The target is a helix-turn-helix transcriptional regulator from Arcobacteraceae, and the chain shown may be only one domain of it.

Target sequence: MSKINQNEDIQLYIQEIDKLGFDKSMFLNSSDVAKVIGVSESTLDNWRKQAIGIDYIIVGQRRYKYLKTKVAEYLARSNVKTV

Starting binder, a nanobody, numbered (like the target) sequentially along the chain shown: QVQLVESGGGLVQAGGSLRLSCAVSGRLTLTHSAGWFRQAPGKEREFVATIKWVIGRTLYADSVKGRFTISRDTAKNMVFLQMNSLKIEDTALYYCAVGRFVEGFNPTSPEDYDYWGQGTQVTVSS

The predicted pose of the binder on its target:
Amino acid sequence: MSKINQNEDIQLYIQEIDKLGFDKSMFLNSSDVAKVIGVSESTLDNWRKQAIGIDYIIVGQRRYKYLKTKVAEYLARSNVKTV
Amino acid sequence: QVQLVESGGGLVQAGGSLRLSCAVSGRLTLTHSAGWFRQAPGKEREFVATIKWVIGRTLYADSVKGRFTISRDTAKNMVFLQMNSLKIEDTALYYCAVGRFVEGFNPTSPEDYDYWGQGTQVTVSS
Repeated sequence: MSKINQNEDIQLYIQEIDKLGFDKSMFLNSSDVAKVIGVSESTLDNWRKQAIGIDYIIVGQRRYKYLKTKVAEYLARSNVKTV
Repeated sequence: QVQLVESGGGLVQAGGSLRLSCAVSGRLTLTHSAGWFRQAPGKEREFVATIKWVIGRTLYADSVKGRFTISRDTAKNMVFLQMNSLKIEDTALYYCAVGRFVEGFNPTSPEDYDYWGQGTQVTVSS
């Protein structure tokens, strides 16, 4: 997938995340991300423990915040073929 | 659970057209893609086309580019394959498939799709 197509896909995913009720949010919490991408919060927790998945920041000891753009970037690259 | 039912296959002369339909039961989300695969007798199942469910981004096998068009209707929960300029080589059992594609999965690989229909036969005669 070209960089141009990936950038277009990122914007389309942002629009779709906005339609799910996140149009006024810069960050999503773990519960929101789980709903958006269709996985359990336990799956997200395991991804964080394994240092994989979607980039996040930590607020306090256990509050995880995900930039909406990083969620969209993750969705956009999910069909990139790895060789 | 997702169930898939294909229709629209049949016998058609070379140069003709067919439109395949796939009714999807179940909710598809931002990580889902829907695809069409085909299998001719004695051959492996091969990729034809895929579409990202929500954003509509498509990808085609080189052998069908310019002749086949995948589309979907998210309101009716359906996937379509418009097949034009059909060739004898297109004769195969055509399958609709759905899978979730996150990092590490390949929408051109049949192994990475979770749900499959029963298939619909397309036969192209000279």

Every structure and every verdict on binding here comes from a structure prediction model; none was measured in an assay.

### I55S

The starting design served as the first reference, the best design so far. In it, binder residue I55, in CDR2, packed against D9, L12 and Y13 on a target helix. The substitution put serine there.

The I55S variant was built from the reference. Toward the target, it was predicted to be the weaker binder. The model settled on no reliable placement for it, so no new contacts can be read. A likely reason is that serine, small and polar, offered little to L12 and Y13 where isoleucine had offered a broad hydrophobic surface. The reference kept I55.

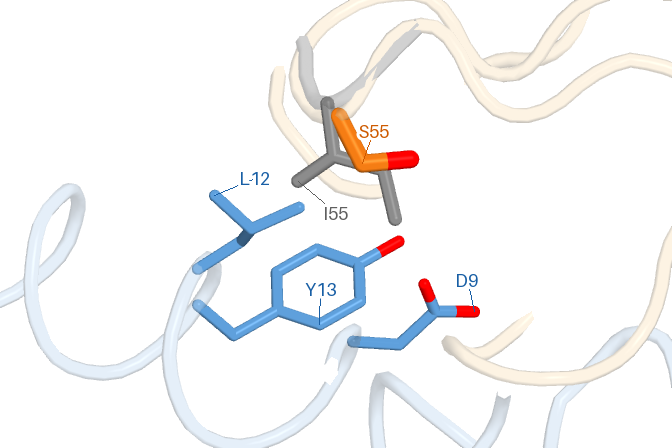
Close-up of I55S, the variant laid onto the earlier design's pose, with the old side chain gray, the new one orange and target residues D9, L12 and Y13 blue. Dashes in these pictures mark polar contacts in a single prediction; the description keeps to bonds found in a majority of the models.

### L30G

Binder residue L30, in CDR1, lay against Y13, E16, V36 and L75 of the target, a largely hydrophobic patch formed by several helices. Glycine replaced it.

By the model's reckoning, the L30G variant was a weaker binder than the reference. Its position on the target was again uncertain, which leaves the fate of the individual contacts unknown. Glycine has no side chain, so the simplest inference is that nothing remained to cover the patch. L30 was retained.

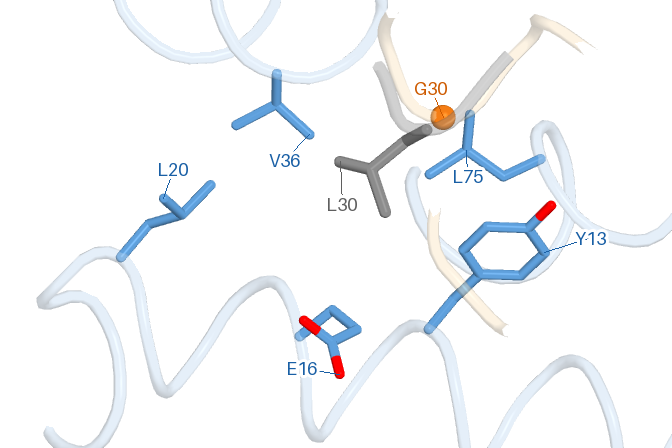
Close-up of L30G, with target residues Y13, E16, L20, V36 and L75 drawn.

### R57L

Binder residue R57, in CDR2, formed salt bridges with the target's E8 and D9 and also packed on N5 and D9. Leucine took its place, similar in bulk to part of the arginine side chain but without charge.

R57L was predicted to impair binding. No dependable pose emerged from the model. Leucine cannot form a salt bridge, and the loss of charge pairing with two acidic target residues plausibly explains the result. The reference stayed unchanged.

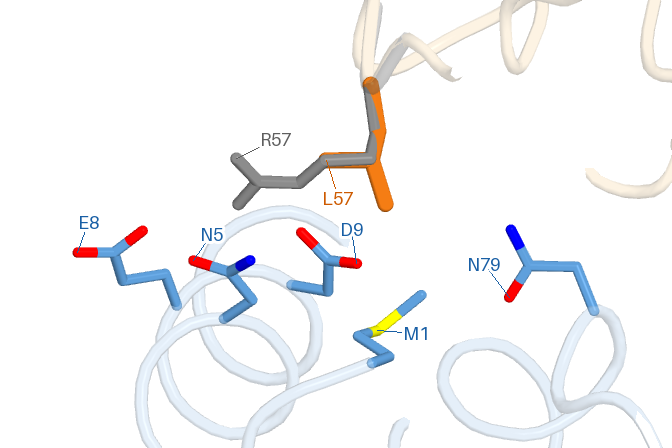
Close-up of R57L, the variant laid onto the earlier design's pose, with target residues M1, N5, E8, D9 and N79 drawn.

### R57D

The same arginine, with its salt bridges to the target's E8 and D9, was next replaced by aspartate, which reverses the charge.

Against the reference, R57D likely lost on predicted binding. Here too the model gave no trustworthy arrangement of the two chains. Aspartate would bring a negative charge toward a target surface that is already negative, so repulsion is a reasonable inference. R57 remained in the reference.

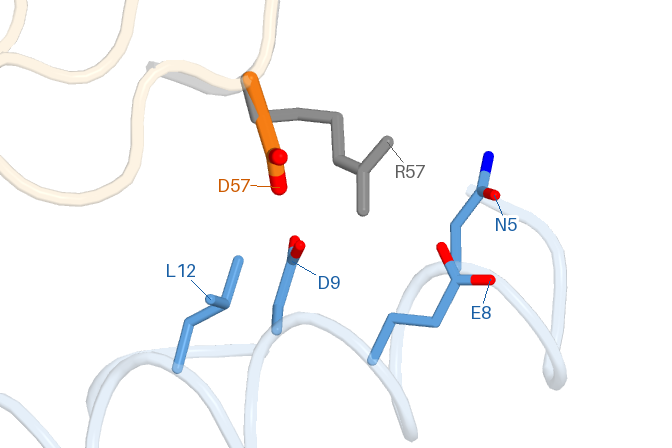
Close-up of R57D, the variant laid onto the earlier design's pose, with target residues N5, E8, D9 and L12 drawn.

### F105P

Binder residue F105, in CDR3, sat at the margin of the interface, making only slight contact with the target's S78, N79 and V80. The substitution exchanged its aromatic ring for proline.

Under F105P, the predicted affinity of this binder moved downward. The variant's pose was unreliable. The slight contacts of F105 do not explain the result by themselves; proline restricts the backbone, and a changed CDR3 loop is one possibility. F105 was kept.

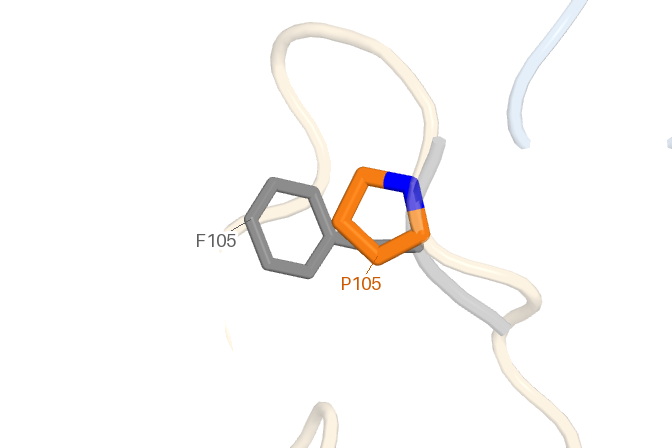
Close-up of F105P, with no target residue close enough to be drawn.

### N106V

The neighboring binder residue, N106, also in CDR3, made no more than a glancing contact with the target's K81. Valine replaced it, exchanging a polar amide for a branched hydrocarbon.

The N106V variant was built from the reference. Toward the target, it was expected to be the weaker binder. The model could not place it with confidence. Valine lacks asparagine's hydrogen-bonding side chain, but so marginal a contact does not account for the loss, and the cause remains open. The reference retained N106.

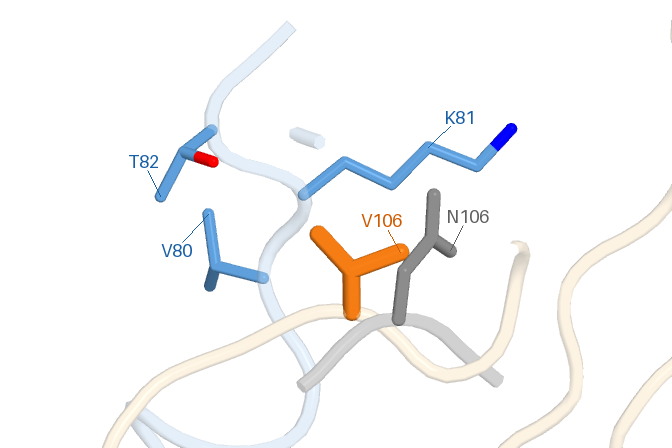
Close-up of N106V, with target residues V80, K81 and T82 drawn.

### K52H

Binder residue K52, in CDR2, packed on the target's N79 and formed a hydrogen bond with it. Histidine was introduced in its place.

By the model's reckoning, the K52H variant was a weaker binder than the reference. No firm pose was available to show what histidine touched. Histidine is shorter than lysine and less often positively charged, so it may have failed to replace lysine's reach and polarity. K52 was left in place.

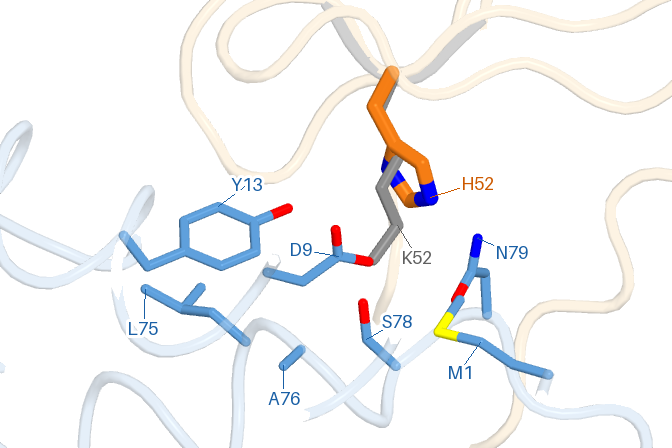
Close-up of K52H, the variant laid onto the earlier design's pose, with target residues M1, D9, Y13, L75, A76, S78 and N79 drawn.

### D114A

Binder residue D114, toward the end of CDR3, had no steady contact with the target. Alanine replaced it, removing a negative charge and most of the side chain.

D114A was predicted to improve binding. Residue 114 still had no steady contact with the target. Elsewhere, the binder's F101 gained packing on L75, while K52 lost its hydrogen bond to N79. These mixed changes do not explain the gain, and any effect of D114A would have to be indirect. The variant became the new reference.

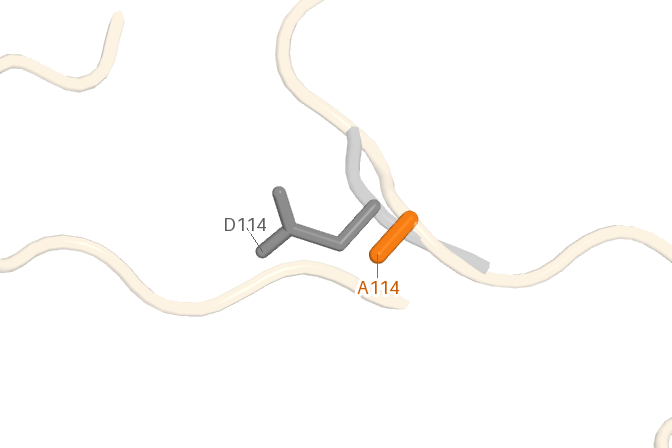
Close-up of D114A, with no target residue close enough to be drawn.

### K52S

In the new reference, the side chain of binder residue K52 formed hydrogen bonds to the backbone of the target's L75 and A76. Serine, also polar but much shorter, was substituted for it.

Against the reference, K52S likely lost on predicted binding, and by a wide margin. The model offered no secure pose. Serine can form hydrogen bonds, so polarity alone was apparently not enough; the lost length is the likelier cause, as it may have been with histidine. K52 stayed.

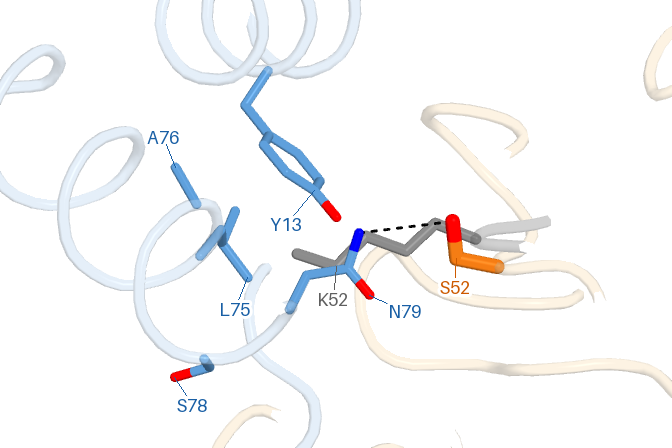
Close-up of K52S, with target residues Y13, L75, A76, S78 and N79 drawn.

### L30I

In this reference, binder residue L30 packed on E16 and L20 of the target. Isoleucine, of the same size and equally hydrophobic but branched nearer the backbone, replaced it.

Under L30I, the predicted affinity of this binder moved upward. I30 packed on Y13, E16, V36 and L75, giving up the contact with L20. The different branching may have suited this mixed aromatic and aliphatic patch better. I30 was carried forward into the reference, alongside A114.

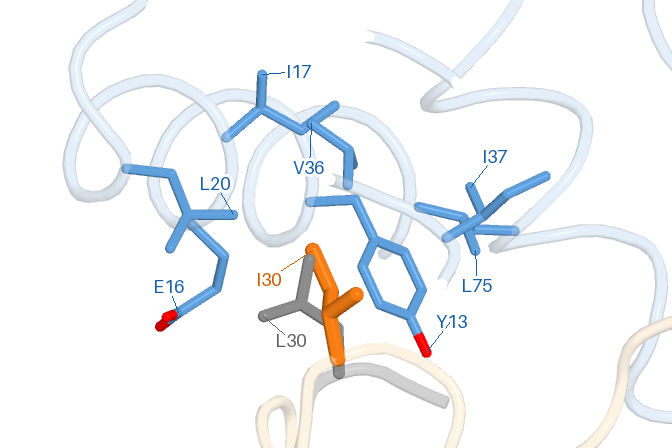
Close-up of L30I, with target residues Y13, E16, I17, L20, V36, I37 and L75 drawn.

### P107L

Binder residue P107, in CDR3, only grazed the target's N79 and V80. Leucine was put in its place, exchanging a rigid ring for a longer, more flexible hydrophobic side chain.

The P107L variant was built from the reference. Toward the target, it was predicted to be much the stronger binder. L107 packed on N79 and V80, and its backbone formed a hydrogen bond with the backbone of N79. Elsewhere, K52 gained a hydrogen bond to the backbone of R77, V102 packed on W47 and E103 on I52, while K52 lost its packing on N79 and F101 its packing on Y13. The new backbone bond and packing at 107 together offer a plausible reason. L107 joined the reference.

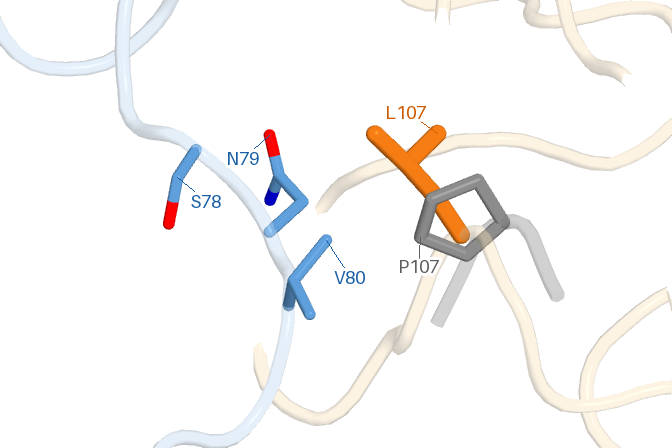
Close-up of P107L, with target residues S78, N79 and V80 drawn.

### I30V

Binder residue I30 now packed on the target's Y13, V36 and L75. Valine, one carbon smaller but branched in the same way, was substituted.

By the model's reckoning, the I30V variant was a weaker binder than the reference. V30 still packed on V36 and L75 but no longer on Y13. The smaller side chain probably fell short of the tyrosine. I30 was kept.

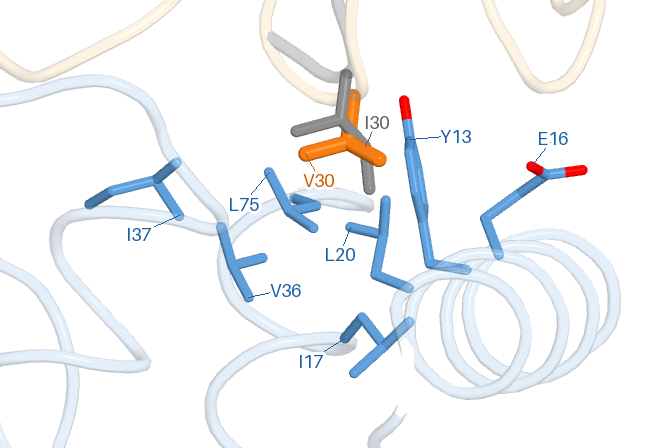
Close-up of I30V, with target residues Y13, E16, I17, L20, V36, I37 and L75 drawn.

### I55P

Binder residue I55 still packed on D9, L12 and Y13 of the target. Proline replaced it, keeping a nonpolar side chain but constraining the backbone.

I55P was predicted to impair binding severely. P55 packed on the same target residues, and the backbone of neighboring V54 gained a hydrogen bond to Y13. Yet I30 lost its packing on Y13 and L75, and E103 its packing on G53. Proline's rigidity may have disturbed the binder beyond position 55. The reference kept I55.

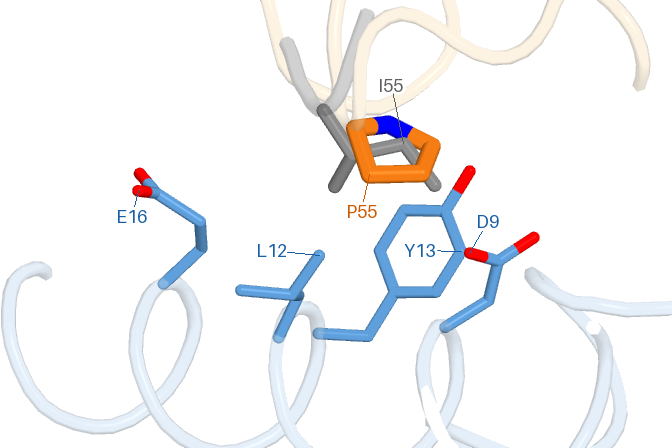
Close-up of I55P, with target residues D9, L12, Y13 and E16 drawn.

### R57V

Binder residue R57 retained its salt bridges to the target's E8 and D9 and its packing on N5 and D9. Valine, short and uncharged, took its place.

Against the reference, R57V likely lost on predicted binding by a large margin. V57 made only a faint contact with D9. F101 gained packing on Y13, but L107 lost both its backbone hydrogen bond with N79 and its packing there. The missing positive charge is the simplest explanation, in keeping with leucine and aspartate at this position. R57 was retained.

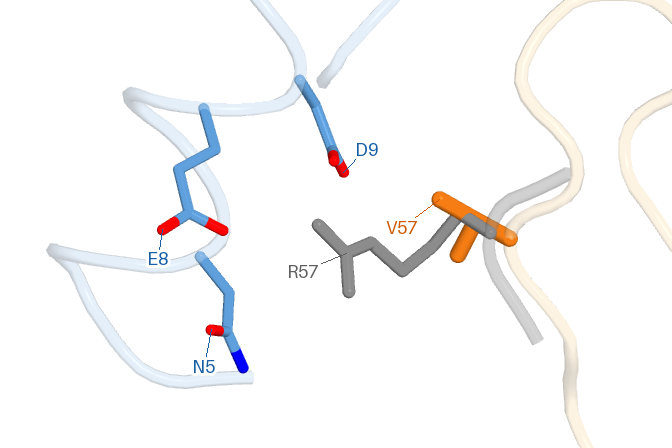
Close-up of R57V, with target residues N5, E8 and D9 drawn.

### R100E

The side chain of binder residue R100, in CDR3, formed a hydrogen bond to the backbone of the target's I37 and packed on G38. Glutamate replaced it, reversing the charge on a shorter side chain.

Under R100E, the predicted affinity of this binder moved sharply downward. E100 had no steady contact with the target. T31 also lost its hydrogen bond to the backbone of I37, and K52 those to the backbone of L75 and R77. The change in charge and length probably cost the local contacts, though the wider losses may have contributed. R100 stayed.

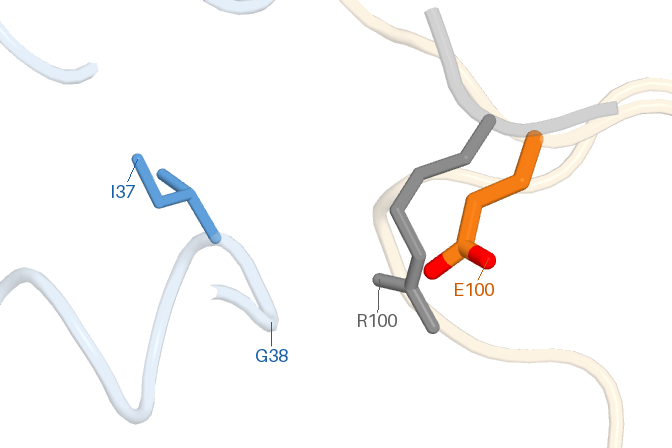
Close-up of R100E, with target residues I37 and G38 drawn.

### L107M

Binder residue L107 packed on the target's N79 and V80 and shared a backbone-to-backbone hydrogen bond with N79. Methionine, also hydrophobic but unbranched, was substituted.

The L107M variant was built from the reference. Toward the target, it was predicted to be much the weaker binder. M107 kept no steady contact. F101 gained packing on Y13, but K52 lost its hydrogen bonds to the backbone of L75 and R77, and E103 its packing on W47. Hydrophobic character alone was evidently not enough; the difference in shape may matter. L107 remained.

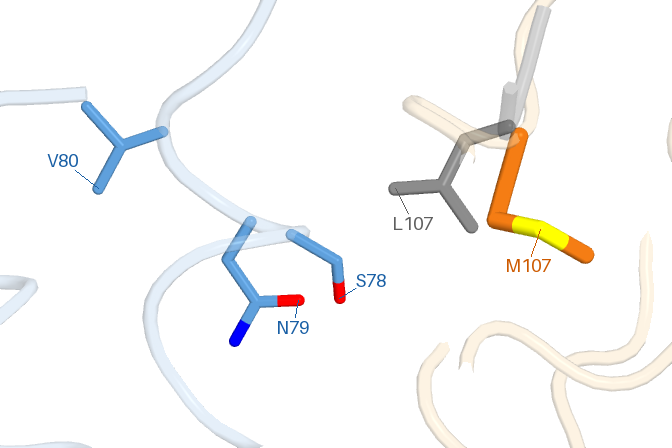
Close-up of L107M, with target residues S78, N79 and V80 drawn.

### What this target wants from a binder

The best design overall was the last reference, which carried L30I, P107L and D114A and was predicted to bind far better than the starting design.

Best binder: QVQLVESGGGLVQAGGSLRLSCAVSGRLTITHSAGWFRQAPGKEREFVATIKWVIGRTLYADSVKGRFTISRDTAKNMVFLQMNSLKIEDTALYYCAVGRFVEGFNLTSPEDYAYWGQGTQVTVSS

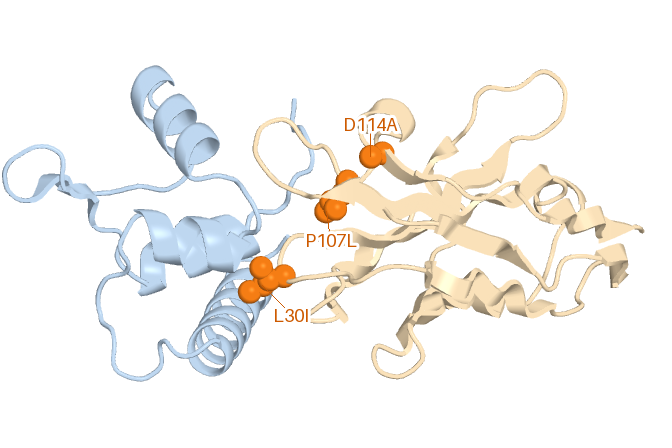
The whole final complex, with the target pale blue, the binder pale orange and the side chains that differ from the start shown as orange spheres.

The predictions favor a binder that joins a hydrophobic center to well-placed charge. At position 30, they favor a full-sized, branched aliphatic side chain against Y13, V36 and L75: isoleucine ranked above leucine, and both glycine and valine lost ground. At 55, isoleucine suits D9, L12 and Y13. Serine is best avoided there, and so is proline, which kept the local packing but still fared badly.

Position 57 calls for arginine, facing the acidic E8 and D9; neutral and negative replacements all did worse. Position 52 favors lysine, whose side chain reaches the backbone of L75 and R77 as well as N79. Histidine and serine were poor substitutes. At 100, arginine is favored beside I37 and G38, and glutamate is to be avoided.

In CDR3, leucine at 107 is favored for its packing on N79 and V80 and its backbone bond to N79, and neither proline nor methionine matched it. Changes at 105 and 106 were unfavorable although both residues lay at the edge of the interface, so weak contact does not mark a position as free to vary. Alanine at 114 was favored for reasons the contacts do not reveal.

E103 also appears important in the final model, with a salt bridge to R77, hydrogen bonds to G53 and Y74, and packing on W47 and I52. It was never varied, so its contribution remains an inference from the predicted structure.